The target is a bacterial pyridoxamine 5'-phosphate oxidase N-terminal domain-containing protein.

Target sequence: MKEVLDMLPAPCYGSLATVAGGKPRVRPFAFMYEENGRFYFCTASNKEVYRQLTETPFIEFTRTDEQMRWLRIGGEITFDEDIKSREKCFANYPMLKDIYQTPDNPLFKVFYLEHGAASVNSLTEPPKNFEF

Starting minibinder sequence: SNRVDTSGILGAKTVAELIAGLEAAAQELIDRGFDEKKARKQLADSKGSILQELGDFLEKDPNDPEVQRTIARYLRIAKKYFAREFQKFVKENQ

The two are predicted to dock like this:
Amino acid sequence: MKEVLDMLPAPCYGSLATVAGGKPRVRPFAFMYEENGRFYFCTASNKEVYRQLTETPFIEFTRTDEQMRWLRIGGEITFDEDIKSREKCFANYPMLKDIYQTPDNPLFKVFYLEHGAASVNSLTEPPKNFEF
Amino acid sequence: SNRVDTSGILGAKTVAELIAGLEAAAQELIDRGFDEKKARKQLADSKGSILQELGDFLEKDPNDPEVQRTIARYLRIAKKYFAREFQKFVKENQ
């Protein structure tokens, strides 16, 4: 998993795939941080991503670095109500305080990926695959 | 100088104007000899924040009053935030 974490600086931007009515949807998206084997993201209850994840709680996140290596990481997500997870999102992405004022704002939603699969890939080396 | 011109950021009335202001501020830093990679990363992170917070709403009907209010609220917050971040960049990378 070190190779996966090396591809996920906190925070970083990639693309997040979700399912809507059995069809794929994808948009640019921020990864927030990793803690204790959980990969954290955030959204808001007034966004399409939130509605899609409450219907079908599966994601895949992908990111390509400057060396043209790319990560795929995905699985089933869990929405997290813990104030500490919300506070850590604010610490890693300070603009959230200007947007939501407090970490307990009911519009602000945090979710994490804890179990799933990942791969780290490049143009020149065999893929490295992980299940967690 | 210990400042960068953020007037294009602070005066933005649309997302497109905010993007243009951010690009202008980043280009000024590059022209003045700041590290180009760092300045372009600052710009990219600013654009990423806009996409993260507003992307969903930018895809919706621009004549919807709720969409208009959401974008307007974000613009008021974002222009102040990004102007501060660009001035912070100057102080930290002189």

All structures and outcomes here are computed, not measured by experiment.

## Candidate 1: position 49

If we change S to A at position 49, in helix 3, the binder is predicted to bind the target better. Serine hydrogen-bonds to the target's Y13 and Y93 and rests against Y93. Alanine keeps only the backbone hydrogen bond to Y13, while the binder's E53 gains one to target Y100. A small nonpolar group may sit more comfortably beside these rings than a hydroxyl. The substitution is carried forward.

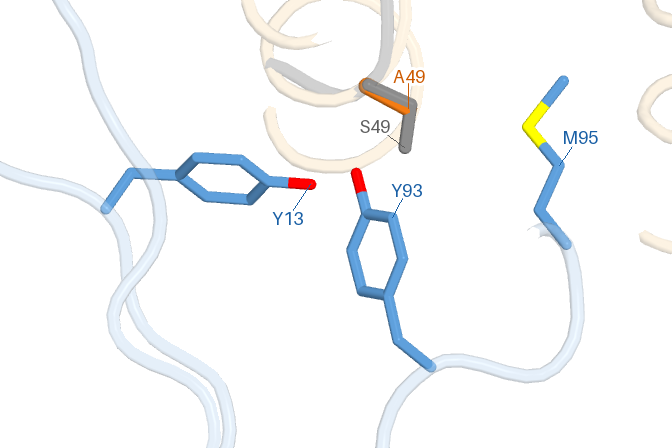
S to A at position 49, with the old side chain in gray, the new one in orange, and target residues Y13, Y93 and M95 in blue. In every panel, a dashed line is a polar contact in that particular model; the text counts only contacts that most of the models share.

## Candidate 2: position 81

If we introduce Y to L at position 81, in helix 4, we see much looser predicted binding. Leucine still touches target M95, but binder D56 loses its packing against target E48, and binder R73 its hydrogen bond to the backbone of target I99. The broad tyrosine ring may help seat the binder in a way leucine cannot. Y81 stays.

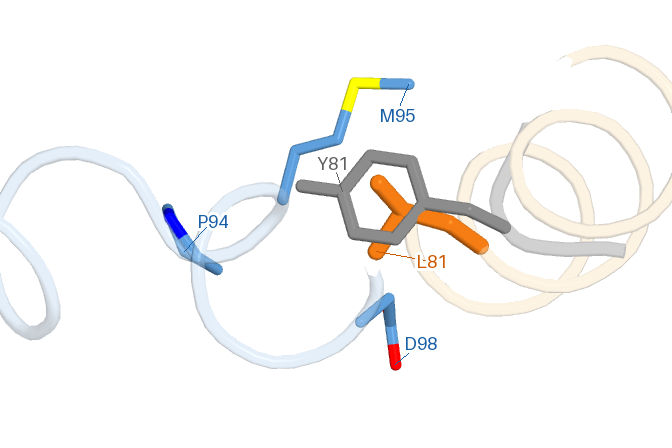
Y to L at position 81, beside target P94, M95 and D98.

## Candidate 3: positions 45, 73 and 82

As a variant of the best design so far, the combination of D to E at position 45, R to I at position 73 and F to I at position 82 is predicted to be a far weaker binder. Position 45, in helix 3, only grazes target Y13 either way. In helix 4, I73 cannot replace arginine's hydrogen bond to the backbone of target I99, and I82 loses phenylalanine's contact with target M95. Either loss could matter, but their effects cannot be separated here.

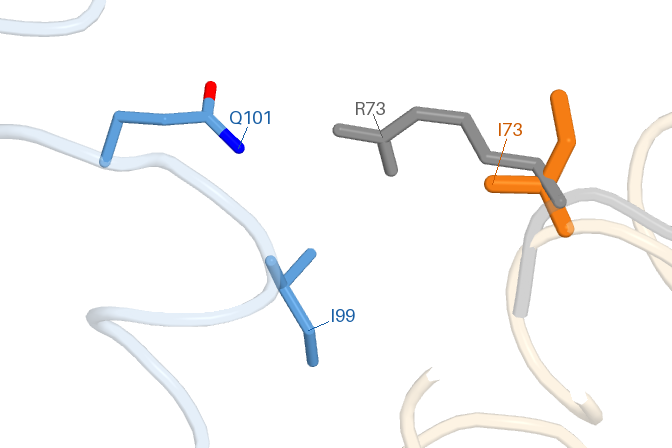
R to I at position 73, with target I99 and Q101.

## Candidate 4: positions 53, 74 and 84

The next variant combines E to D at position 53, Y to T at position 74 and R to K at position 84; it is predicted to bind much less strongly than the best design so far. In helix 3, the shorter D53 hydrogen-bonds to target Y93 instead of Y100 and gives up the salt bridge to target K47. In helix 4, T74 loses contact with target M95, and K84 loses the salt bridge to target D98. Keeping a charge does not guarantee keeping its partner, probably because reach matters too.

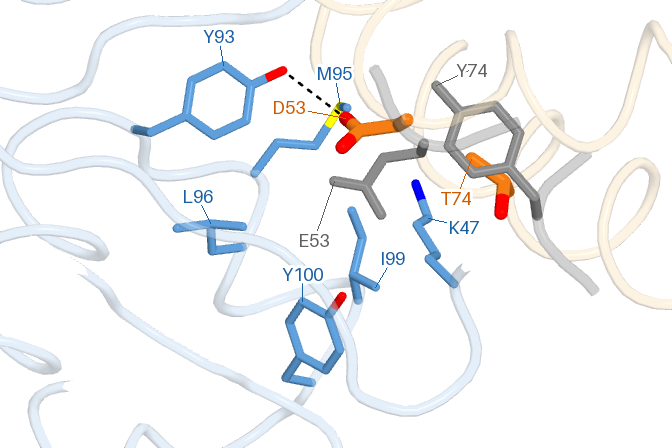
E to D at position 53 and Y to T at position 74, among target K47, Y93, M95, L96, I99 and Y100.

## Candidate 5: position 56

D to P at position 56 appears to impair predicted binding severely. Aspartate lies against target E48 and hydrogen-bonds to its backbone, despite their like charges, whereas proline makes no lasting contact. Proline also lacks the amide hydrogen that helices rely on, so it may distort helix 3. D56 stays.

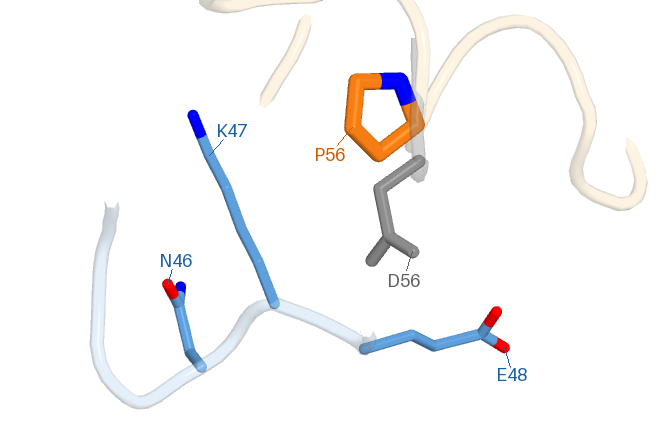
D to P at position 56, near target N46, K47 and E48.

## Candidate 6: position 81

With Y to V at position 81 introduced, the predicted affinity falls sharply. Valine touches target D98 as well as M95, yet binder D56 and R73 lose the same contacts as they did with leucine. Both smaller aliphatic side chains fare poorly, which suggests that tyrosine's size or shape matters beyond simply reaching M95.

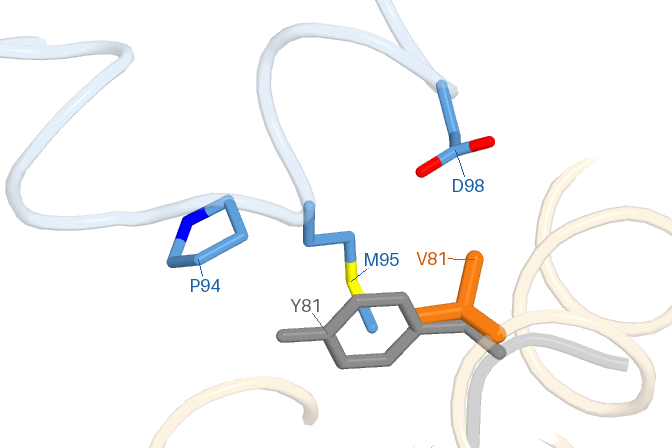
Y to V at position 81, with target P94, M95 and D98.

## Candidate 7: position 49

If A to F at position 49 is made, the binder is expected to bind worse than the best design so far. Phenylalanine keeps the backbone hydrogen bond to target Y13 and adds packing against target Y93 and M95. However, binder Y74 shifts from target M95 to I99. The ring may crowd its neighbors, offsetting the contacts it adds. A49 stays.

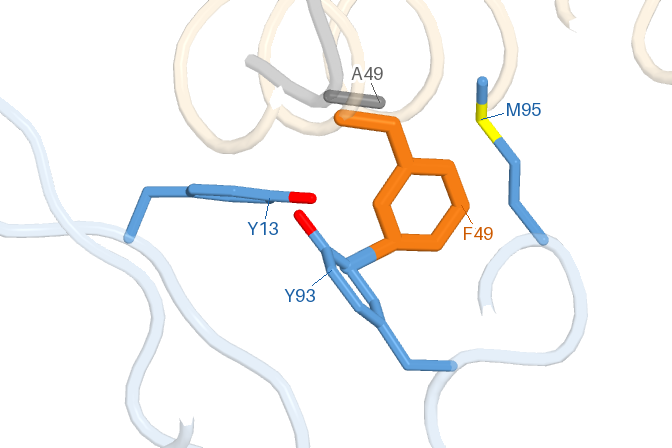
A to F at position 49, beside target Y13, Y93 and M95.

## Candidate 8: positions 49, 53 and 57

If we introduce A to S at position 49, E to F at position 53 and F to P at position 57, all in helix 3, we see roughly steady predicted binding. S49 regains its hydrogen bond to target Y93. F53 trades polar links with target K47 and Y100 for packing against Y93, M95, L96 and I99, while P57 loses contact with target N46 and K47. Hydrophobic gains may balance the losses, and the set is not adopted.

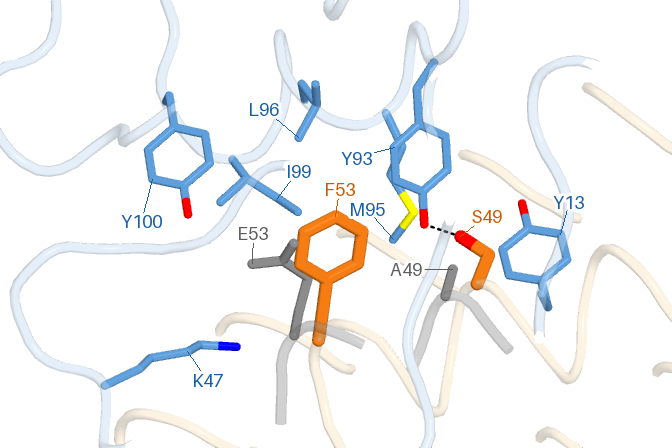
E to F at position 53 and A to S at position 49, with target Y13, K47, Y93, M95, L96, I99 and Y100.

## Candidate 9: position 60

The variant with K to L at position 60 is predicted to be about as effective a binder as the best design so far. This loop lysine forms a salt bridge with target E48 but also sits near the positive target R51. Leucine engages neither, so an attraction and a repulsion may vanish together. K60 stays.

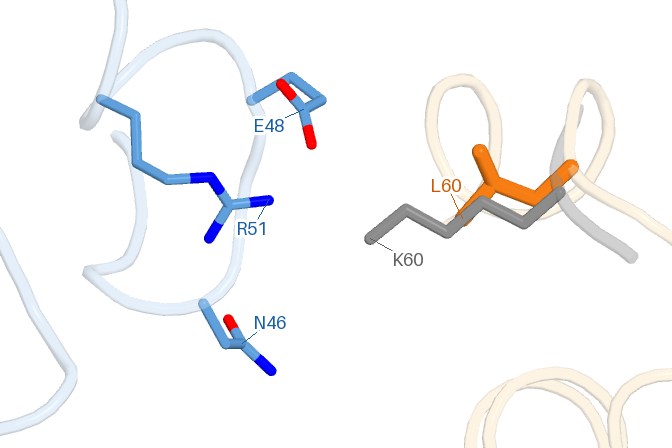
K to L at position 60, near target N46, E48 and R51.

## Candidate 10: position 52

Next comes Q to F at position 52, in helix 3; this variant is predicted to bind far more strongly than the best design so far. Glutamine touches target F29 and hydrogen-bonds to the backbones of target A30 and C42. Phenylalanine gives up those bonds and nestles among target F29, A30, M32, C42 and Y93.

These residues offer a largely hydrophobic pocket. Burying a ring there probably outweighs the lost hydrogen bonds, which include those from binder A49 to target Y13 and binder E53 to target Y100. F52 is carried forward.

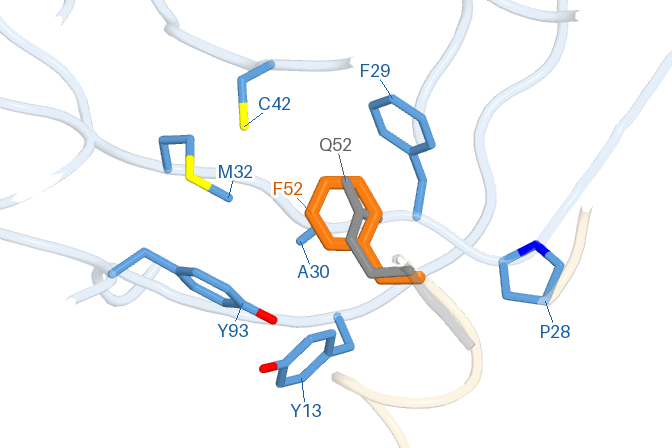
Q to F at position 52, among target Y13, P28, F29, A30, M32, C42 and Y93.

## Candidate 11: positions 16, 19 and 45

Together, A to E at position 16, I to V at position 19 and D to I at position 45 appear to improve predicted binding. Positions 16 and 19, in helix 2, have no stable contact with the target before or after. Where D45 leaned on target Y13, I45 makes a backbone hydrogen bond to it, and binder A49 recovers its own. Binder D56 also bonds to the backbone of target E48. Helix 3 may be seated better, though no single substitution can take the credit. All three are carried forward.

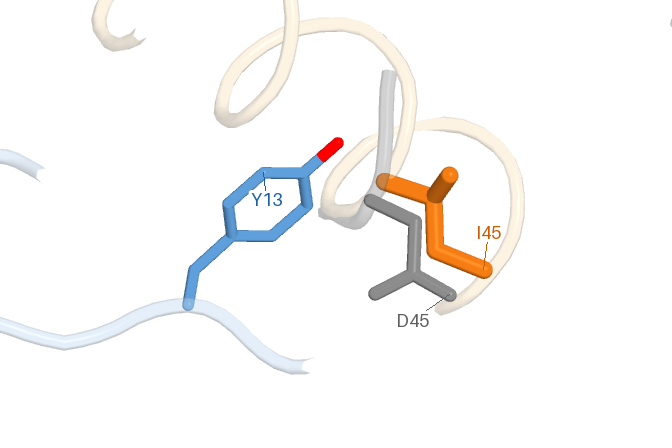
D to I at position 45, beside target Y13.

## Candidate 12: position 74

With Y to I at position 74 introduced, the predicted affinity holds about steady. Isoleucine loses tyrosine's contact with target M95, while binder F52 gains a backbone hydrogen bond to target K47. The ring seems dispensable here, perhaps because binder Y81 and F82 also cover M95. With no clear gain, Y74 stays.

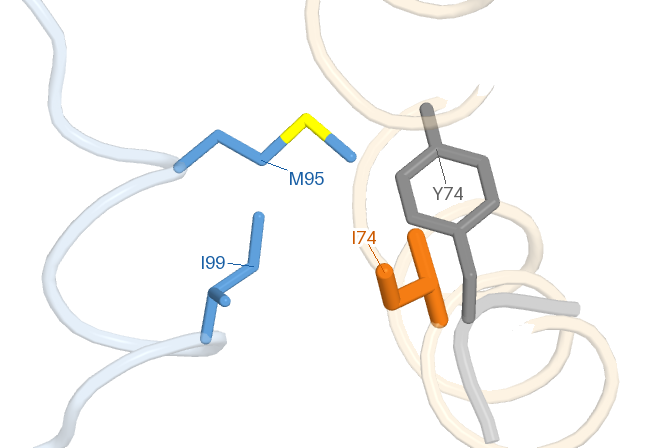
Y to I at position 74, with target M95 and I99.

## Candidate 13: position 59

If E to D at position 59 is made, the binder is predicted to bind about equally well. Either acid, late in helix 3, only brushes target R25. Nearby, binder D56 gains a salt bridge to target R27 and stops packing against target E48, possibly an even trade. E59 stays.

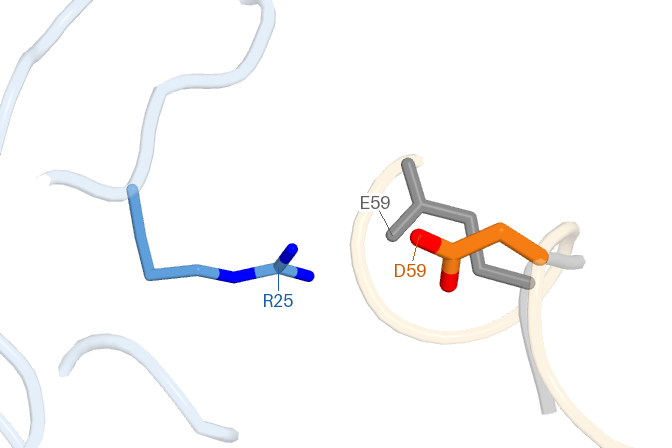
E to D at position 59, near target R25.

## Candidate 14: position 77

If we introduce I to Y at position 77, in helix 4, we see much looser modelled binding. Isoleucine fits against target D98 and I99, and tyrosine reaches M95 as well. Elsewhere, binder I45 loses its hydrogen bond to target Y13, and binder D56 and K60 lose their polar links to target E48. The larger ring may lever the binder out of position.

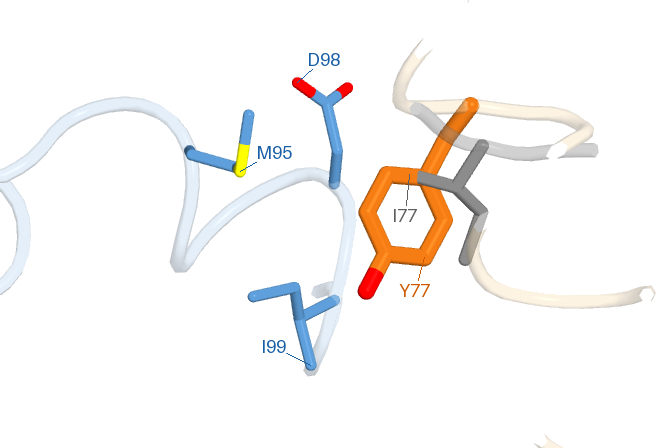
I to Y at position 77, beside target M95, D98 and I99.

## Candidate 15: position 82

As a variant of the best design so far, F to A at position 82 gives a weaker predicted binder. Alanine does not reach target M95 as phenylalanine did, and binder Y74 loses its contact there too. Binder E53 now touches M95, but a charged side chain is probably a poor replacement for a ring against methionine. F82 stays.

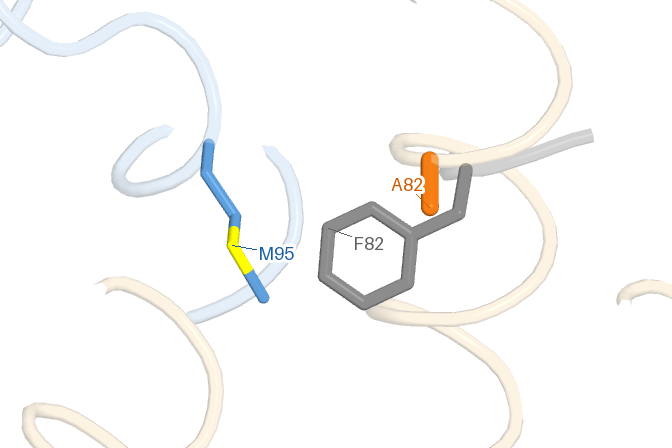
F to A at position 82, with target M95.

## Candidate 16: position 56

Here we assess D to V at position 56; the variant is expected to bind less strongly than the best design so far. Valine touches target R27 instead of K47 and E48, and its side chain cannot hydrogen-bond to the E48 backbone. Binder F57 also slips off target K47. Taken with the proline result, this suggests that aspartate's hydrogen bond helps hold the binder against this target loop.

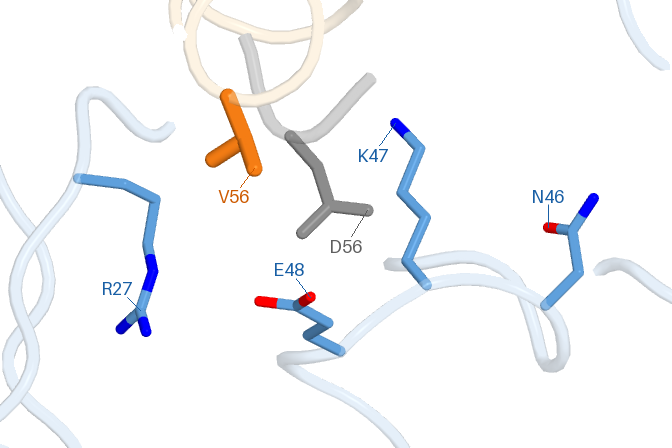
D to V at position 56, among target R27, N46, K47 and E48.

## Candidate 17: positions 52, 57 and 73

Combining F to W at position 52, F to P at position 57 and R to L at position 73 appears to impair predicted binding greatly. Tryptophan keeps the pocket contacts and adds target Y13. However, P57 leaves target N46 and K47, L73 loses the hydrogen bond to target I99, and binder D56 disengages from target E48. With these changes arriving together, we cannot tell whether tryptophan alone would be tolerated.

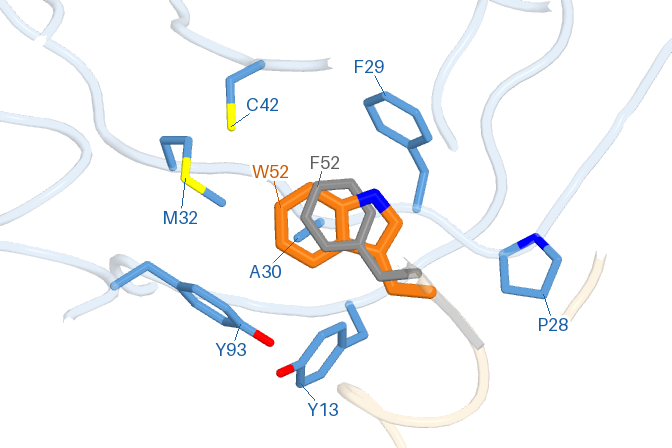
F to W at position 52, with target Y13, P28, F29, A30, M32, C42 and Y93.

## Candidate 18: positions 59, 77 and 81

With E to D at position 59, I to K at position 77 and Y to W at position 81 introduced, the computed affinity falls. D59 forms a salt bridge with target R25, and W81 spreads from target M95 onto P94 and D98. K77 keeps isoleucine's contacts and bonds to the backbone of target I99, while binder R73 loses that bond. Contacts are mostly gained, so they do not readily explain the result.

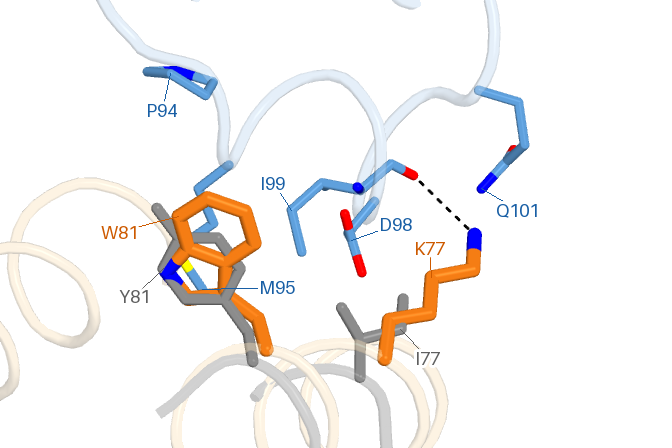
I to K at position 77 and Y to W at position 81, beside target P94, M95, D98, I99 and Q101.

## Candidate 19: position 77

If I to W at position 77 is made, the binder is predicted to bind far worse than the best design so far. Like tyrosine, tryptophan adds target M95 to the contacts with D98 and I99. Meanwhile, binder I45, K60 and R73 lose polar links to target Y13, E48 and I99, respectively. This again suggests too little room for a large ring, and I77 stays.

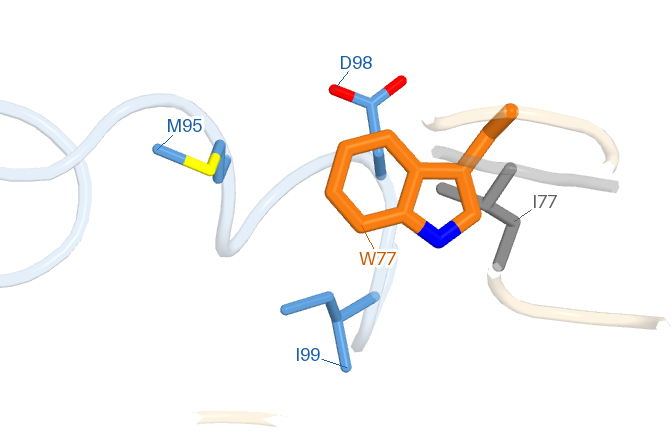
I to W at position 77, with target M95, D98 and I99.

## The overall best design

Candidate 11 is the overall best, with far better predicted binding than the start. It carries A to E at position 16, I to V at position 19, D to I at position 45, S to A at position 49 and Q to F at position 52.

Final sequence: SNRVDTSGILGAKTVEELVAGLEAAAQELIDRGFDEKKARKQLAISKGAILFELGDFLEKDPNDPEVQRTIARYLRIAKKYFAREFQKFVKENQ

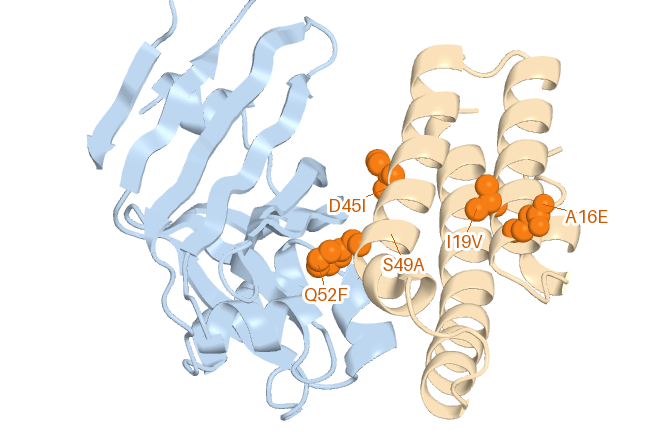
The final complex, with the target in pale blue, the binder in pale orange, and side chains that differ from the start as orange spheres.

## What this target wants from a binder

Binder helices 3 and 4 carry the interface. On helix 3, the predictions favor phenylalanine at position 52, filling the pocket of target F29, A30, M32, C42 and Y93. They also favor a small alanine at position 49, beside target Y13, and aspartate at position 56, bonding to the backbone of target E48. Binder I45, E53 and F57 contact the target too, though none is tested alone.

On helix 4, the predictions favor aromatic Y81 and F82 against target M95, with a compact isoleucine at position 77 against target D98 and I99. Binder R73 and R84 add polar links to that same stretch, but the evidence for them comes only from combined substitutions. Binder positions 59, 60 and 74 tolerate the single changes tried.

The predictions argue against large rings at binder positions 49 and 77, smaller aliphatic side chains at 81 and 82, and proline or valine at 56. They favor added bulk where the target offers a pocket, and a close fit that preserves neighboring contacts elsewhere.